Fitting a nanobody to a carboxymuconolactone decarboxylase-like protein

The surface this nanobody covers is mostly helical, with exposed aromatic and aliphatic side chains in the middle and charged residues around the rim. It belongs to a bacterial carboxymuconolactone decarboxylase-like domain-containing protein. All structures and binding outcomes here are computed, not measured.

Target sequence: MATQTPSAAQQLIGDVAPKLVQLTDDVLFGDVWERPGLSPRDRSLITVAALTALYRTSQLPYHLRLALANGVTADELVETITHLAFYAGWPNAMSAATALKEVLAEEQPAEEPTTAHAG

Starting nanobody, numbered sequentially along the chain: EVQLLESGGGEVQPGGSLRLSCAASGFTLKNMYNSWYRQAPGKQREWVSTIGPKGRPSYAESVKGRFTISRDNAKNTLYLQMSSLRAEDTAVYYCATLPPFPWYSSSPDLWYWGQGTLVTVKP

Here is the predicted structure of the unmutated complex.
């Protein structure tokens, strides 16, 4: 019986950097992201903006997904990226838009539900 | 194997209530971002609500005050209590789970989705 799914950070680097995993799970996501001074939506927009401006293309897809889960719309992310082209750079915005396109494509589940889940 | 299975959909009169359930297997919902989305025919999928890893809920403006998201960690089940239902709430409702962030994420498998459950609010 699985009592706890390992976090994504645990699965990725837990064998090498367990303290960094603990800090990621407990402090970053478990404390900072939960602080009431900014909404989860606002935190996501700020994070996407920072990752876009710093050209962190490997981290951007996760935070685009989290932004959607925190109530930022796809149209708002397009507007955010468009705005950032003028402040963070055109290639940064194009790369962010490409990442957003891929994220939005994965949100379309298979158009036919499997019969294994009918019940 | 990883599955999310929604249930509790059906037909209801305007002003009525339904409770949707999303049972997870193969992984735990605890400490993850768990969300409800919906998609009406001919429309784009729309975010409805999310409950964060430590239980902080958030809602789309269109459902705020009418819907309540909750998670029962002991049952590994996500819920959406819907009340004061309106015709515009008619949609297929999906649960989705996004675990807390990995540093490298090019994998489409990080986002787990259910198959959906249909909610119809009669005119």
């Amino acid at each position: 019986m699985a009592t706890q799914t390992p976090s994504a950070a645990q699965q990725l680097i837990g064998d090498v950097a367990p303290k960094l995993v603990q800090l990621t799970d407990d402090v970053l996501f478990g404390d900072v992201w939960e602080r009431p001074g900014l909404s989860p939506r606002d935190r996501s927009l700020i994070t996407v903006a920072a990752l876009t401006a710093l050209y962190r293309t490997s981290q951007l897809p996760y935070h685009l997904r989290l932004a959607l889960a925190n109530g930022v719309t796809a149209d708002e992310l397009v507007e955010t990226i468009t705005h950032l082209a003028f402040y963070a750079g055109w290639p940064n915005a194009m790369s962010a838009a490409t990442a957003l396109k891929e994220v939005l494509a994965e949100e379309q589940p298979a158009e036919e539900p499997t019969t294994a889940h009918a019940g | 194997e990883v599955q999310l299975l929604e249930s509790g959909g059906g037909e209801v009169q305007p002003g009525g209530s339904l409770r949707l359930s999303c049972a997870a297997s193969g992984f735990t919902l605890k400490n993850m971002y768990n969300s409800w989305y919906r998609q009406a025919p001919g429309k784009q999928r729309e975010w409805v609500s999310t409950i964060g890893p430590k239980g902080r809920p958030s809602y789309a403006e269109s459902v705020k005050g009418r819907f309540t998201i909750s998670r029962d960690n002991a049952k590994n089940t996500l819920y959406l209590q819907m009340s004061s239902l309106r015709a515009e709430d008619t949609a297929v409702y999906y649960c989705a789970t996004l675990p807390p962030f990995p540093w490298y994420s090019s994998s489409p498998d990080l986002w787990y989705w259910g198959q959906g459950t249909l909610v119809t609010v009669k005119p």

Of the binder's three loops, CDR1 meets the target's N-terminal stretch, CDR2 lies near target E34 and P40, and CDR3 spreads around target F29 and Y62. Each round alters the incumbent, the best design so far, and is judged against it.

Round 1 tries N31S+L98D, and computed binding goes down. In CDR1, N31 only grazes target Q4, while L98 in CDR3 rests on target Y62, R65 and L66. The variant has no reliable pose. Burying a charge in leucine's place is the likelier cause, though the substitutions are not separated.

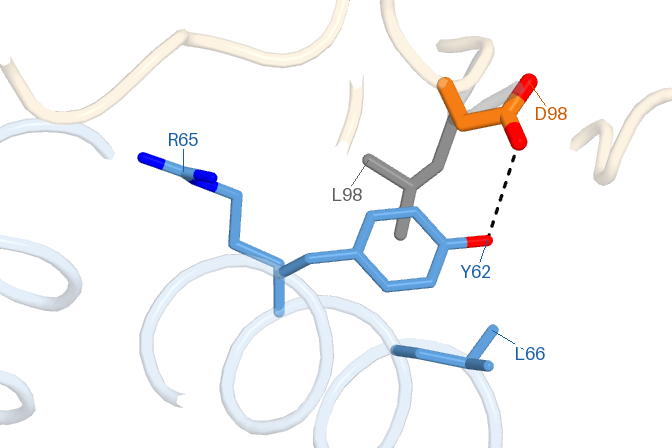
Binder L98D beside target Y62, R65 and L66, with the old side chain gray, the new one orange and target residues blue. Throughout, dashed lines are the polar contacts of just the one model drawn; the discussion ignores those that don't recur across predictions.

With W111F in round 2, computed binding goes up, making a new incumbent. The smaller CDR3 ring keeps tryptophan's contact with target R65 and adds E107, so it may fit this edge better. Binder T28 also picks up target T3.

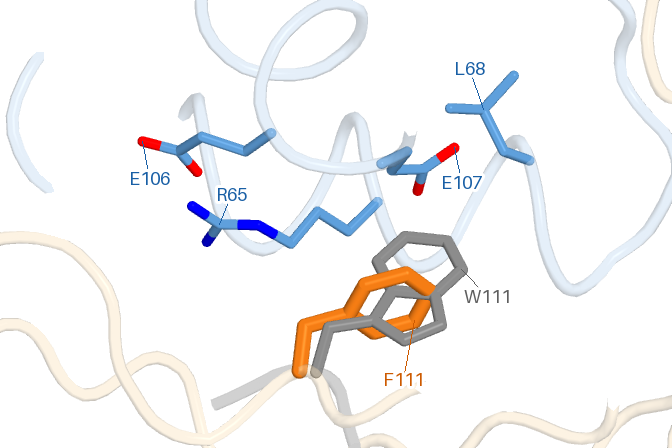
Binder W111F near target R65, L68, E106 and E107.

Round 3 makes Y33I, and computed binding drops. The CDR1 tyrosine lies against target F29 and L66, whereas isoleucine yields no dependable pose. A shorter, branched side chain probably cannot span that patch.

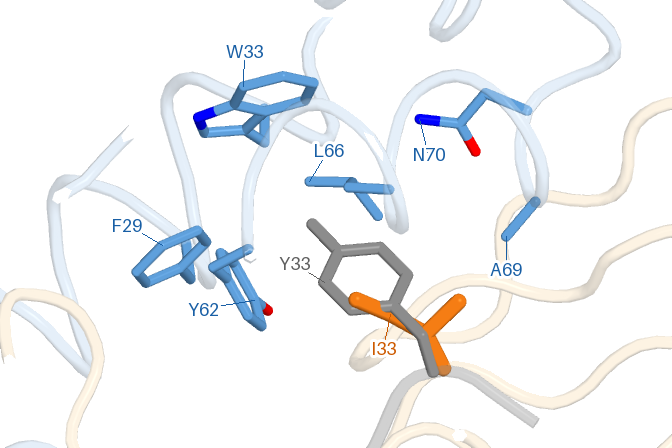
Binder Y33I near target F29, Y62 and L66.

R56L+P102A, in round 4, sends computed binding sharply up, and both substitutions are kept. In CDR2, leucine retains arginine's packing on target E34 and P40, trading a hydrogen bond to the target R35 backbone for one from its own backbone to E34. In CDR3, alanine stays on target Y62 but leaves F29, which binder F101 now reaches. Either change could drive the gain.

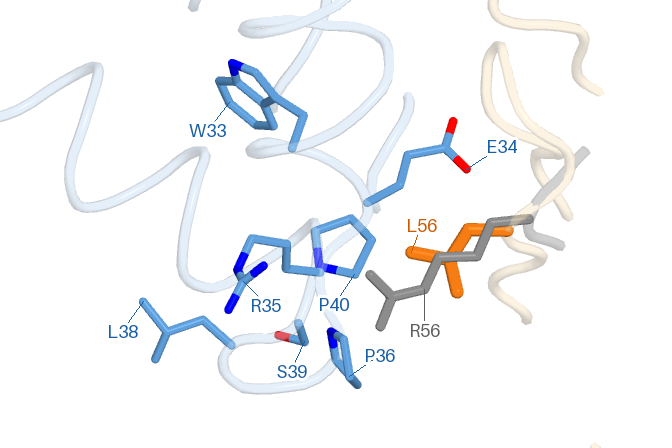
Binder R56L near target E34, R35 and P40.

In round 5, K54Y takes computed binding far down. The CDR2 lysine lies along target G30 and E34, its backbone bonding to the latter. Tyrosine leaves no trustworthy pose, perhaps because this turn cannot house a rigid ring.

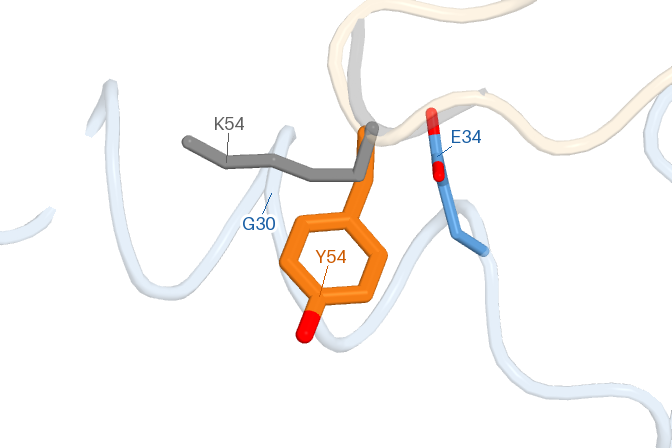
Binder K54Y beside target G30 and E34.

Round 6 restores proline with A102P, and computed binding falls. Alanine sits against target Y62, which proline only brushes. Binder F101 also loses target T24 and F29, and binder W103 loses Q59. The alanine therefore matters in itself, possibly by letting CDR3 settle.

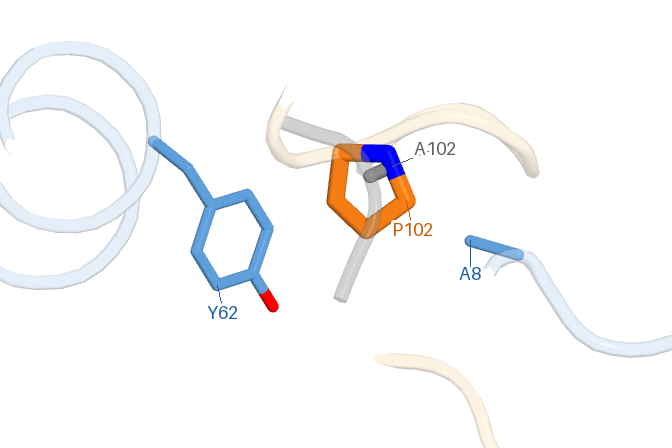
Binder A102P beside target A8 and Y62.

Round 7 pairs P53K+L110E, and computed binding falls steeply. Lysine in CDR2 engages target F29 and E34, which proline hardly reaches. In CDR3, glutamate replaces a leucine with no stable contact and approaches target E106. The pose moves and other CDR3 contacts are lost. Repulsion between the glutamates may contribute.

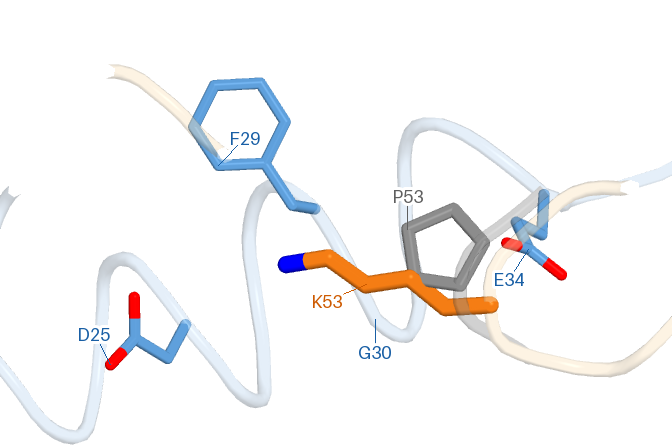
Binder P53K near target F29 and E34.

K54G+P100A raises computed binding in round 8 and becomes the incumbent. Glycine gives up lysine's packing but keeps the backbone bond to target E34. Alanine in CDR3 stays on target F29 and adds a backbone hydrogen bond to Y62, plausibly through the amide hydrogen that proline lacks. The binder shifts, and its W103 leaves target Q59 and Y62. Neither substitution can be credited alone.

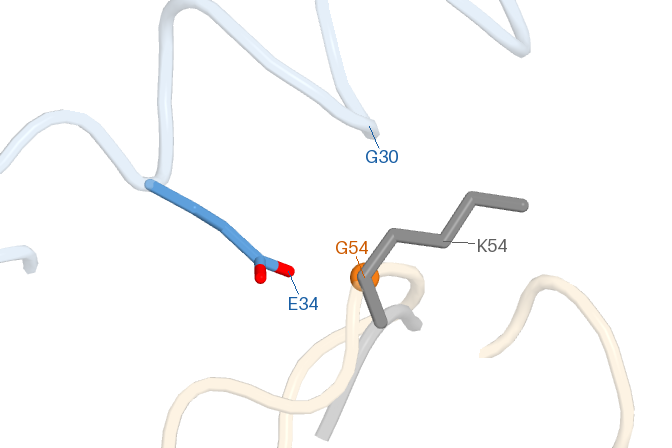
Binder K54G beside target G30 and E34.

Round 9 brings G26D+T50I and a large drop in computed binding. Position 26 in CDR1 skims target T5 either way. In CDR2, isoleucine touches target A69 but cannot make threonine's hydrogen bond to its backbone, the more likely loss.

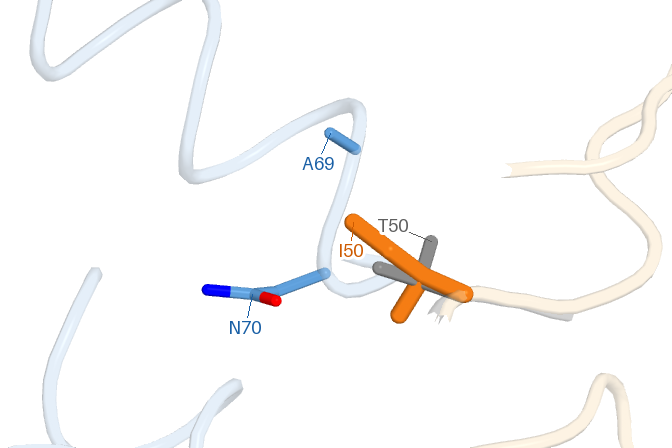
Binder T50I beside target A69 and N70.

With T28D+F101R in round 10, computed binding goes down. In CDR1, aspartate still bonds to target T5 but loses Q4. In CDR3, F101 fills a largely nonpolar patch of target A8, A9, L12, T24 and F29, which arginine abandons for Y62 as the pose rearranges. A charge probably suits that patch poorly, though both changes may count.

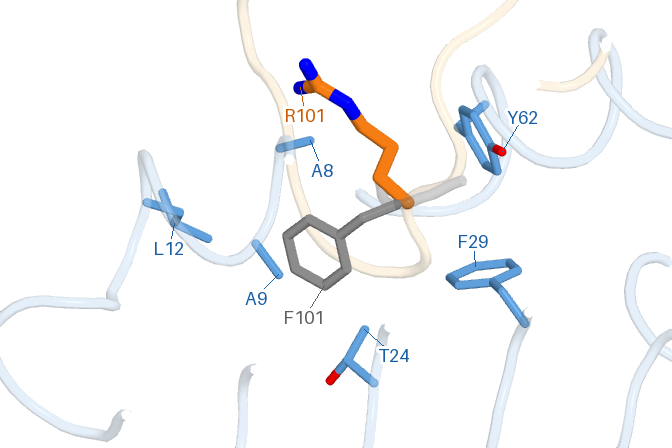
Binder F101R with target A8, L12, F29 and Y62.

D109S leaves computed binding about level in round 11, and the incumbent stands. The CDR3 aspartate has no lasting contact and serine merely grazes target R65, so little seems to be at stake.

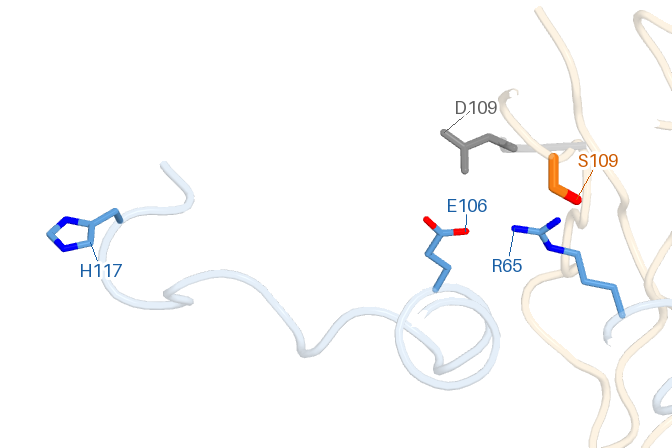
Binder D109S near target R65 and E106.

Round 12 tests T28V+L110D, which lowers computed binding. Valine loses threonine's packing on target Q4 and the backbone bond to T5, and the pose moves. Neither residue at binder position 110 holds a contact, which points tentatively to the loosened CDR1.

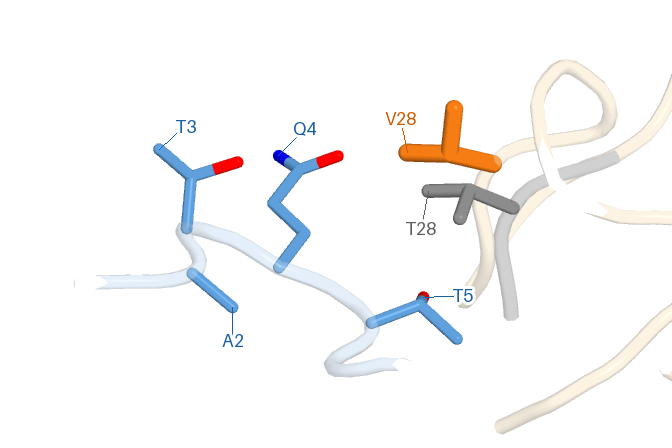
Binder T28V beside target Q4 and T5.

After P53L+F101G in round 13, computed binding is essentially unchanged, and the pair is not kept. Glycine gives up the ring's packing and bonds to target Y62 through its backbone. In the shifted pose, however, binder W103 moves from target L12 onto T24, L28 and F29, while binder L53 engages F29 and E34. These contacts may compensate for the missing phenylalanine.

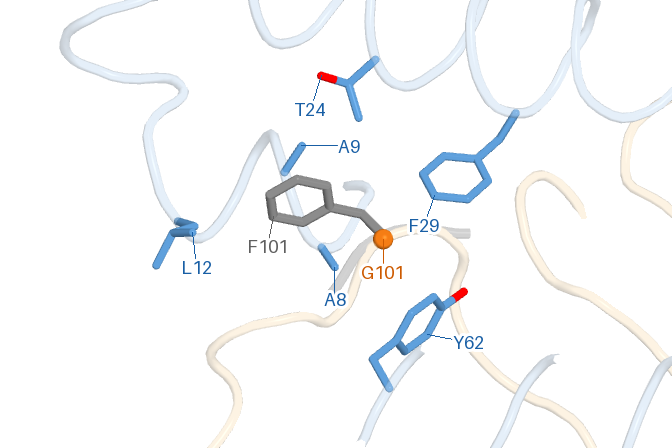
Binder F101G with target L12, T24, F29 and Y62.

Round 14 combines A100M+F101V, and computed binding declines. Methionine adds target D25, but valine reaches only A8 and F29 of the ring's patch. Binder W103 loses target L12 as the pose changes, and this time no aromatic appears to fill the vacancy.

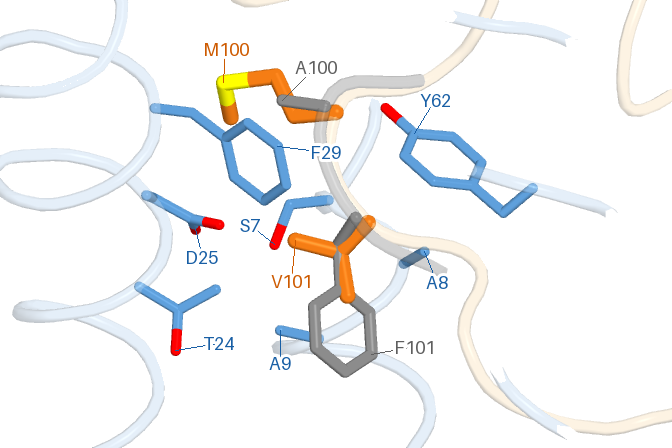
Binder A100M+F101V near target A8, D25 and F29.

T50D, in round 15, pushes computed binding far down. Threonine hydrogen-bonds to the target A69 backbone, while aspartate gives no credible pose. Like isoleucine, it lacks a hydroxyl, suggesting that this site needs a small hydrogen-bond donor.

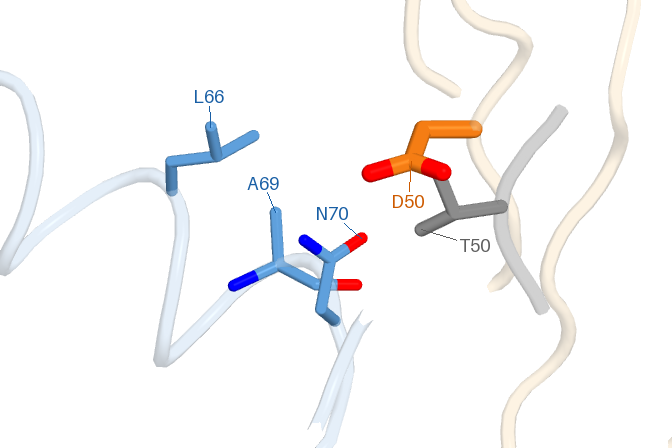
Binder T50D near target L66, A69 and N70.

In round 16, L110R holds computed binding roughly steady and is not adopted. Unlike leucine, arginine reaches target E106, forming a salt bridge, and binder D109 gains another with target R65. The arginine's closeness to that positive R65, and binder W103's loss of target L12, may cancel the benefit.

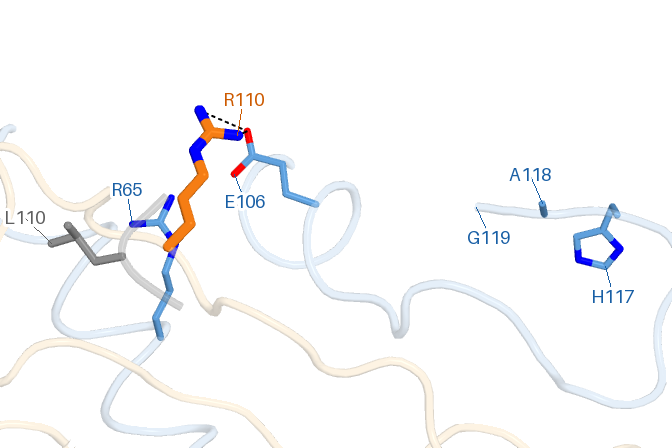
Binder L110R near target R65 and E106.

Round 17 introduces S58F+P99M, and computed binding goes down. Where the CDR2 serine brushes target P40, phenylalanine covers S39, P40, R41 and N70. Methionine in CDR3 keeps the backbone bond to target Y62 and adds A8. Yet the pose shifts and binder A100 loses its own bond to Y62, which may outweigh the extra packing.

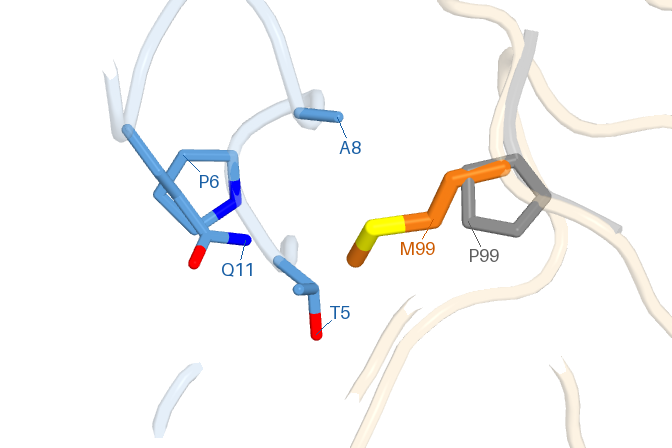
Binder P99M near target T5, P6, A8 and Q11.

The best design is the round 8 incumbent, carrying K54G+R56L+P100A+P102A+W111F. Its computed binding is far above the start's, and its interface is predicted with moderate confidence.

Final sequence: EVQLLESGGGEVQPGGSLRLSCAASGFTLKNMYNSWYRQAPGKQREWVSTIGPGGLPSYAESVKGRFTISRDNAKNTLYLQMSSLRAEDTAVYYCATLPAFAWYSSSPDLFYWGQGTLVTVKP

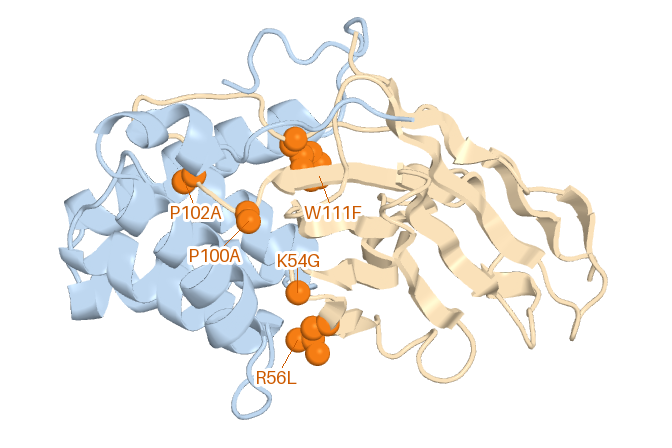
The final complex, with the target pale blue, the binder pale orange and side chains that differ from the start as orange spheres.

Against this target, the predictions favor nonpolar cover over F29, Y62 and L66, supplied by tyrosine at binder position 33 and leucine at 98. They also favor an aromatic on the patch around target T24, normally binder F101. Alanine is preferred to proline at binder 102, and possibly at 100, where the backbone bonds to target Y62.

Around that center, the favored binder has threonine at 50 for the target A69 backbone, probably threonine at 28 for target Q4 and T5, glycine at 54 and leucine at 56 beside target E34, and phenylalanine at 111. The predictions argue against losing the hydroxyl at 50 or putting a bulky ring at 54. Less certainly, they disfavor acids at 98 and 110 and arginine at 101. Extra packing or salt bridges at the rim do not by themselves raise computed binding.